# Side-chain replacements in a nanobody directed at a SnoaL-like protein

The target is a SnoaL-like domain-containing protein from Mycobacteriales.

Target sequence: MTANFHPEITLREADCLPYPGVFTGIKAFREDLLGKLLAGLDLEVEEREVLDAGNGIVVVRMCGQFTSKHTGRSVQMPMVEIYQVVDGKIVDVDIYYKDAAAISKLYWER

Starting nanobody, numbered sequentially rather than by an antibody scheme: QVQLQESGGGLVQAGGSLRLSCTTSGLTSDDYSMSWFRQAPGEEREFVGAIDAEDGSTDYADSVKGRFTISRDNAKNTFYLQMNSLKTEDTAVYYCAAILWGADDRRRLRTYWGQGTQVTVSS

Predicted starting complex, target first:
């Protein structure tokens, strides 16, 4: 999984999520992004489409299903990730959700 | 079908050691990450550490770094969490979780969880 990541990869999360902002490096990805996400949610992601936008830019359209660990409720929505690839390694991931507010609400509800 | 089962929990004195196991089935490639989480009563579940099944790289939460070690025994399809220098604040239910990429042609991410094993550290 992370073998395709550049060691200094940046990952950009939506501002309204409980783990917002920019995460740099594999440790931040595993602990600060995924660790926080998976502390409150179960996640399943299905890729729908991969688009080559040129200049090492890859646009991935996907569907994410998020399930609260506290309530068992789920939301499902389209997502987009924009990858920058350099020399076969992903150096940047910009993450977009159709309804990020719904994910934040799901995360915090009890 | 991916299944995870934790074992090895129990009661241990502060300063002691304990090794947890996460026995796996249905993981047919190395394109996944195995993570440990823990949850104390009344607390949010928190990340403990992870190992990438493909390249063996590890990361640990600061609160356990230097005391906990994740390892793998491929012959037994088992991941371990070796916990040394245990503190009362390590008392929690410990969960293993697998995060998989590309489980089929849909190239999806999925997460799988074990049922948890209790670790109690007495003073």
């Amino acid at each position: 999984m992370t073998a395709n990541f550049h060691p200094e990869i940046t990952l950009r999360e939506a501002d309204c999520l409980p783990y917002p902002g920019v995460f740099t490096g594999i440790k931040a990805f595993r602990e600060d992004l995924l660790g926080k996400l998976l502390a409150g949610l179960d996640l399943e992601v299905e890729e729908r489409e991969v688009l080559d936008a040129g200049n090492g830019i890859v646009v991935v359209r996907m569907c994410g299903q998020f399930t609260s660990k506290h309530t068992g409720r789920s939301v499902q929505m389209p997502m987009v990730e924009i990858y920058q690839v350099v020399d076969g390694k992903i150096v940047d991931v910009d993450i977009y959700y159709k309804d990020a507010a719904a994910i934040s609400k799901l995360y915090w509800e009890r | 079908q991916v299944q995870l089962q934790e074992s090895g929990g129990g009661l241990v004195q502060a300063g002691g050691s304990l090794r947890l196991s996460c026995t796996t089935s249905g993981l047919t490639s190395d394109d996944y990450s195995m993570s440990w989480f823990r949850q104390a009563p009344g607390e949010e579940r928190e990340f403990v550490g992870a190992i990438d099944a493909e390249d063996g790289s590890t990361d640990y939460a600061d609160s356990v770094k230097g005391r906990f070690t994740i390892s793998r025994d491929n012959a037994k399809n088992t991941f371990y969490l070796q916990m040394n220098s245990l503190k009362t604040e390590d008392t929690a239910v410990y969960y293993c979780a697998a995060i998989l990429w590309g489980a089929d042609d849909r190239r999806r991410l999925r997460t799988y969880w074990g049922q948890g094993t209790q670790v109690t550290v007495s003073s």

All structures and binding effects described here are predicted by computation, not measured.

## The CDR3 loop

The first variant is L109Y/R110H. Binder L109 rests against target L43 and V45, with a backbone hydrogen bond to V45, and binder R110 lies against target E44. The pair is predicted to be severely damaging relative to the starting design, which remains the baseline. No reliable complex emerges. A hydroxyl among nonpolar residues or a lost positive charge near a glutamate could be responsible, but the effects cannot be separated.

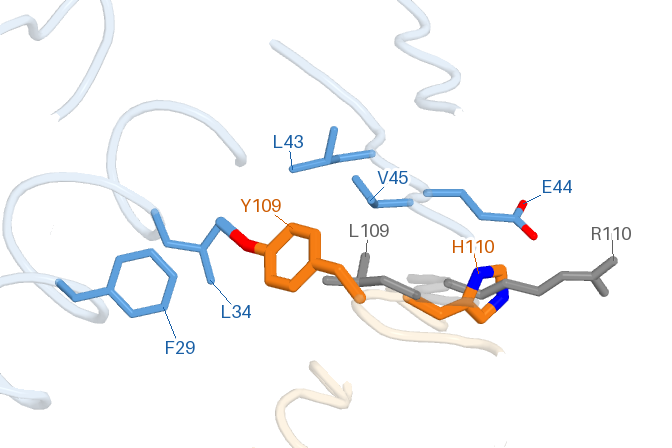
L109Y/R110H near target L43, E44 and V45, with old side chains in gray, new ones in orange and target residues in blue. Throughout, dashed lines are the polar contacts of just the one model drawn; only those that persist from model to model count as bonds in the text.

W101F shrinks a binder ring that touches target M1. It is predicted to be tolerated, without gain, and is not adopted. Phenylalanine contacts target M1 and L34, while binder R106 loses its salt bridge to target E46. The smaller ring appears sufficient here.

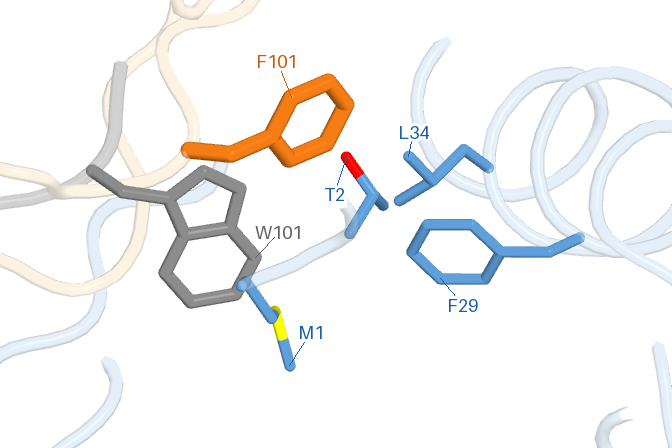
W101F with target M1, T2, F29 and L34.

R108P replaces a binder arginine that only grazes target V45, E46 and E47. The variant scores far below the baseline, and its placement on the target is uncertain. Proline lacks an amide hydrogen and restricts the backbone, so it may disturb the neighbouring pairing with the target strand.

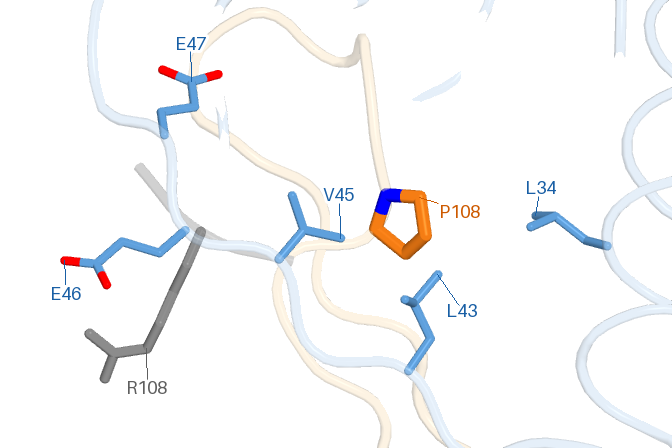
R108P laid onto the earlier design's pose, beside target V45, E46 and E47.

## Contacts across the three CDRs

D52N/D59E alters binder aspartates that both form salt bridges with target R30. D52 also hydrogen-bonds to target T2, and D59 lies against target K27 and R30. The predicted effect is strongly negative, with no dependable pose. Removing one charge and displacing the other may spoil the fit around R30, though neither replacement is isolated.

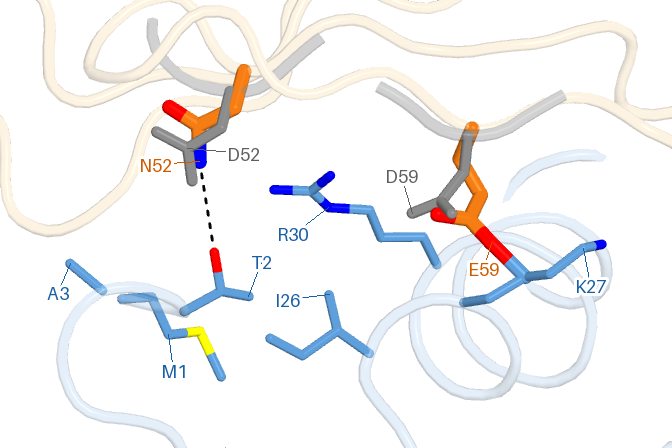
D52N/D59E near target T2, K27 and R30.

In CDR1, D31L replaces a residue that hydrogen-bonds to the backbone of target M1. It is predicted to diminish binding. Leucine makes no stable contact, and although binder Y32 gains contacts with target T2 and R30, binder D52, D59 and L109 each lose some. The inability of a leucine side chain to hydrogen-bond is a likely cause.

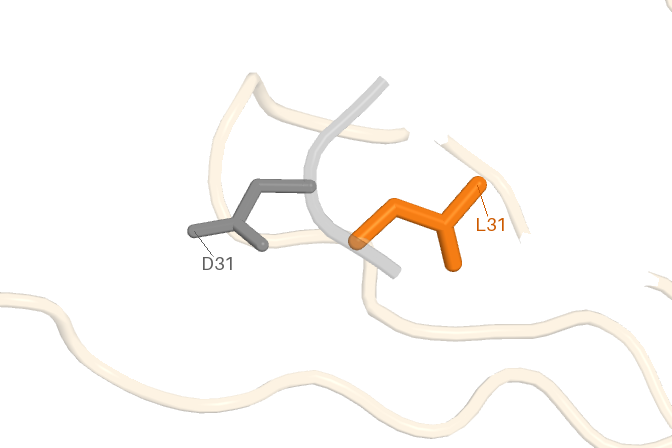
D31L, with the old binder laid onto the new pose and no target residue close enough to draw.

L109F places an aromatic ring where the binder's leucine meets target L43 and V45. The replacement is predicted to be advantageous and enters the baseline. Phenylalanine keeps those contacts and the backbone bond to V45, and also reaches target L34. It probably fills the nonpolar space between helix and strand more completely. Ring size alone is therefore an unlikely explanation for the L109Y/R110H result.

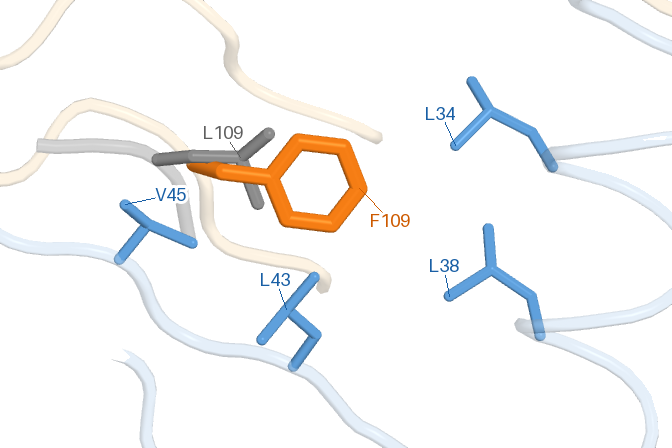
L109F among target L34, L38, L43 and V45.

S33D changes a CDR1 serine with no persistent target contact. This variant scores far above the baseline and replaces it. The aspartate forms a salt bridge with target R30, which apparently outweighs the contacts lost between binder F47, Y60 and R110 and target G35, K27 and E44, respectively. An arginine can engage several carboxylates, and R30 seems to have room for this one.

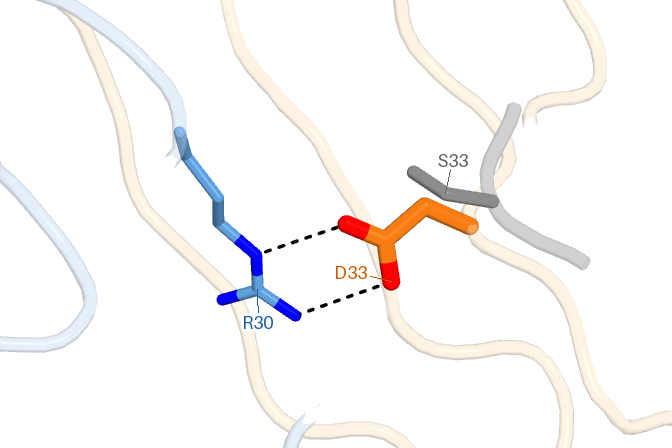
S33D beside target R30.

## CDR2 and CDR1 near target R30 and M1

In T58R/D59Y, the original threonine only brushes target R30, whereas the aspartate contacts target K27 and forms a salt bridge with R30. The pair is predicted to be highly damaging. Binder R58 finds no stable partner. Y59 touches target I26, K27 and R30 and hydrogen-bonds to R30, but its salt bridge is gone, as are the hydrogen bonds from binder S57. Making the binder more positive beside a basic patch plausibly explains the result.

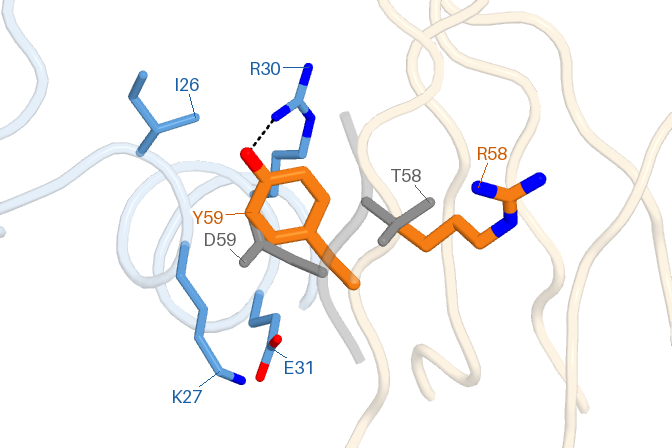
T58R/D59Y facing target I26, K27, R30 and E31.

T58A trims the same threonine at the margin of target R30. It scores level with the baseline and is set aside. Alanine remains peripheral, while binder R110 gains a salt bridge to target E44. The threonine side chain seems to contribute little.

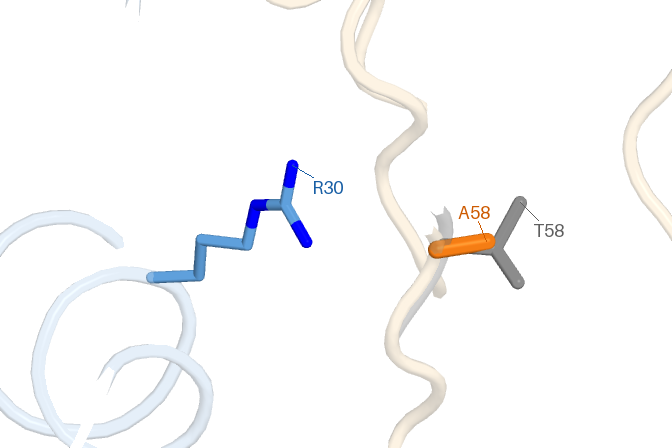
T58A near target R30.

D31N/I51V changes the binder aspartate bonded to the target M1 backbone and an isoleucine that scarcely reaches target R30. The predicted effect is neutral, and the baseline stands. Asparagine preserves the hydrogen bond, valine stays marginal, and binder A50 now touches R30. Together with D31L, this suggests that hydrogen bonding matters more than charge at position 31.

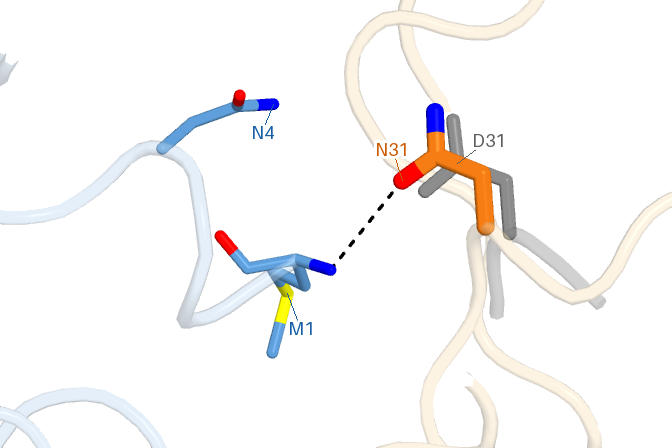
The D31N replacement near target M1 and N4.

## CDR3 along the target strands

G102W/R108V changes a binder glycine with no lasting contact and an arginine that, in this baseline, lies against target V45 and E47, bonding to the V45 backbone and forming a salt bridge with E47. The pair is predicted to boost binding, and both replacements are carried forward. W102 hydrogen-bonds to the target M1 backbone and settles against target Y83 and I90, while V108 only skims V45. Binder R106 now forms a salt bridge to target E47, and binder W101 hydrogen-bonds to target Y83. Added nonpolar burial is a plausible reason, but neither replacement can be credited alone.

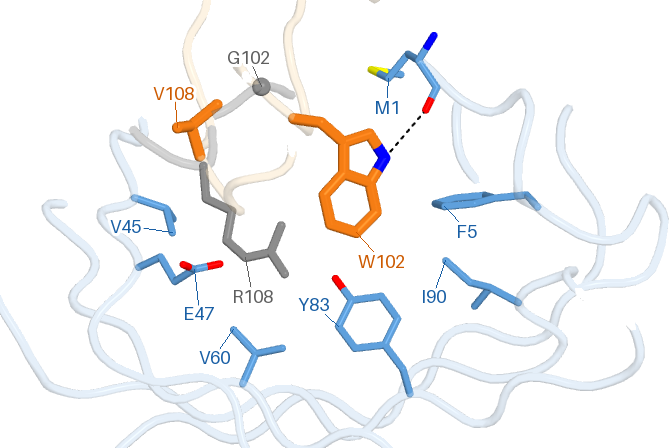
G102W/R108V with target M1, V45, E47, Y83 and I90.

W101F is tested again now that the tryptophan contacts target M1, F5 and F29 and hydrogen-bonds to target Y83. It is predicted to be tolerated, leaving the baseline unchanged. Phenylalanine retains the nonpolar contacts without the hydrogen bond, suggesting that packing is the main role of this position.

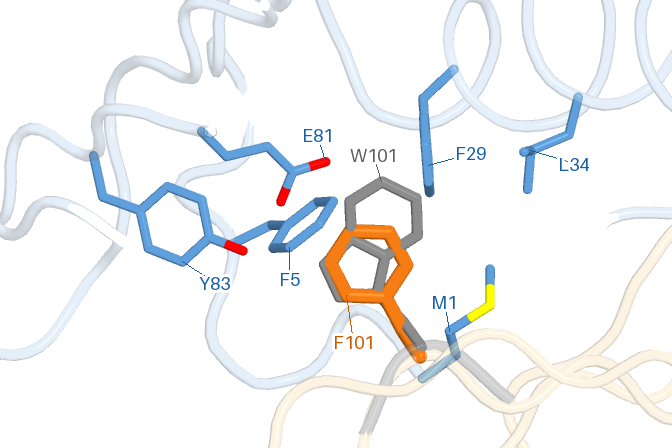
W101F with target M1, F5, F29 and Y83.

D52Y/R107S replaces the binder aspartate that hydrogen-bonds to the backbone of target M1 and T2, along with an extensively engaged arginine. Binder R107 pairs with the target E47 backbone, lies against target V60 and M62, forms a salt bridge with target E81 and hydrogen-bonds to target Y83. The variant scores far below the baseline and yields no trustworthy pose. Serine cannot span the arginine's site and tyrosine may crowd the target's N-terminus, so either could be responsible.

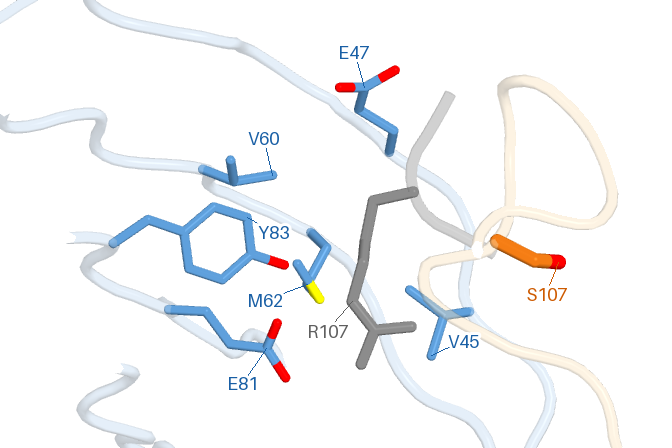
The R107S replacement with target E47, V60, M62, E81 and Y83.

## CDR2 at the target helix and N-terminus

S57D replaces a binder serine that hydrogen-bonds to target R30. Predicted binding is essentially unchanged, and the variant is not retained. Aspartate makes a salt bridge and a backbone hydrogen bond with R30, while binder W102 loses its bond to target M1. With binder D33 and D59 already engaging R30, further negative charge may add little.

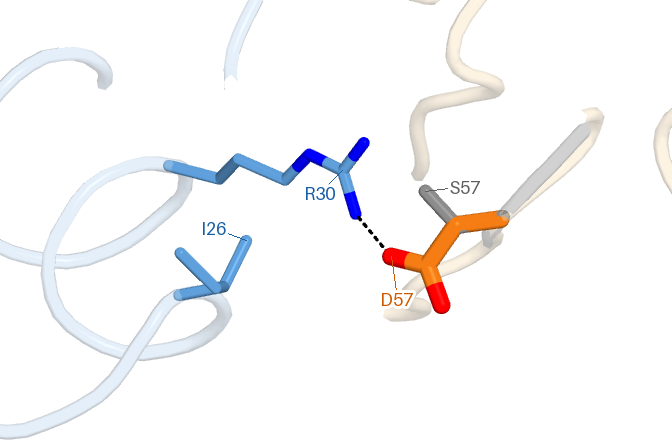
S57D beside target I26 and R30.

D59W changes only the binder aspartate that touches target K27 and forms a salt bridge with target R30. The predicted effect is strongly negative. Tryptophan covers target I26, K27 and R30 but cannot pair with their charges. Binder D52 gains a salt bridge to R30, yet it and binder D31 lose their bonds to the target M1 backbone. Since the variants containing E59 or Y59 also fare poorly, the site probably prefers a short acidic side chain.

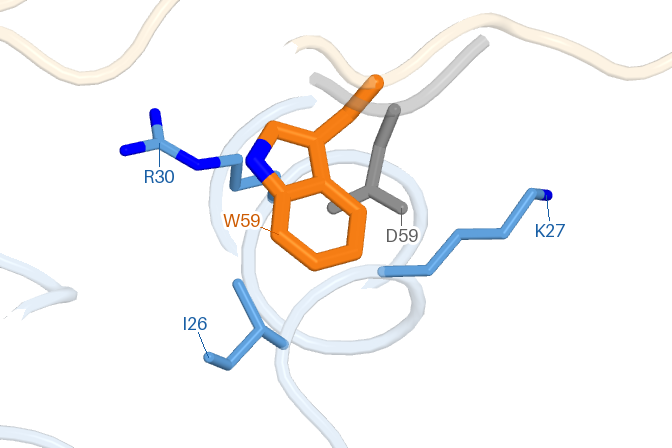
D59W against target I26, K27 and R30.

A53G removes a CDR2 methyl group that has no stable target contact. It is predicted to be damaging. Glycine makes no contact either, but binder D33 loses its salt bridge to target R30 and binder D31 its bond to target M1, while binder E54 and D55 come against target A3. Greater loop flexibility may let these neighbours shift.

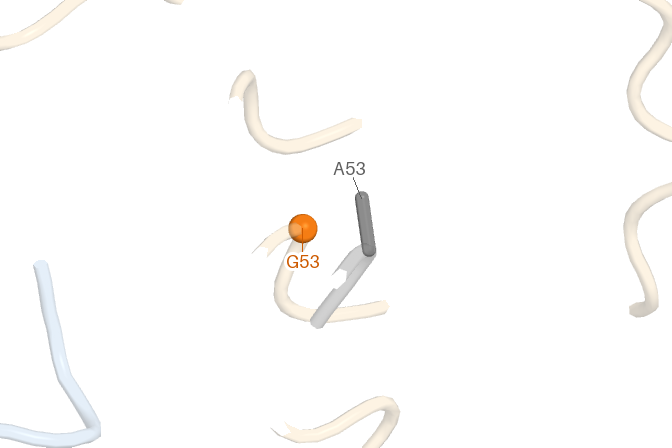
A53G, with no target residue close enough to draw.

D52E lengthens the binder side chain that hydrogen-bonds to the backbone of target M1 and T2. It is predicted to diminish binding sharply. Glutamate keeps those bonds, makes further contact with both residues and adds a salt bridge to target R30, although binder W101 loses contact with target F5. These contacts do not explain so large a decline; strain from the longer chain is one possibility.

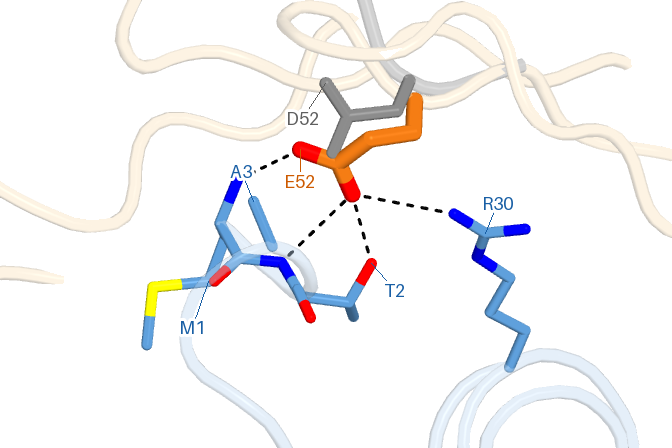
D52E with target M1, T2, A3 and R30.

## The complete interface

The best design carries S33D/G102W/R108V/L109F. It scores far above the starting nanobody, and its interface is predicted with confidence.

Its sequence is: QVQLQESGGGLVQAGGSLRLSCTTSGLTSDDYDMSWFRQAPGEEREFVGAIDAEDGSTDYADSVKGRFTISRDNAKNTFYLQMNSLKTEDTAVYYCAAILWWADDRRVFRTYWGQGTQVTVSS

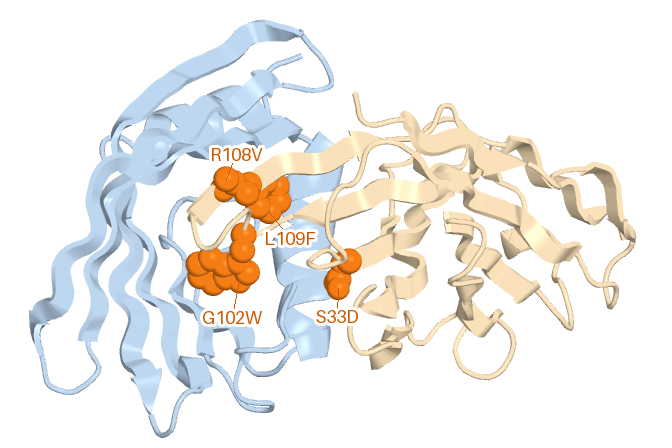
The final complex, with the target in pale blue, the binder in pale orange and side chains differing from the start as orange spheres.

Around target K27 and R30, the predictions favor short acidic side chains at binder positions 33 and 59. At the target's N-terminus, they favor aspartate at binder position 52 and a hydrogen-bonding residue, aspartate or asparagine, at 31. Alanine is preferred to glycine at 53, apparently for loop shape.

In CDR3, they favor phenylalanine at 109 against target L34, L38, L43 and V45, and either tryptophan or phenylalanine at 101 against target M1, F5 and F29. Binder W102, which reaches target Y83 and I90, is supported only in combination with V108. Binder R106 and R107 complement target E47 and E81, although neither is tested alone.

The predictions argue against proline at binder position 108, leucine at 31, bulky aromatics at 59 and a longer side chain at 52. Extra contacts do not guarantee better predicted binding, as S57D and D52E show.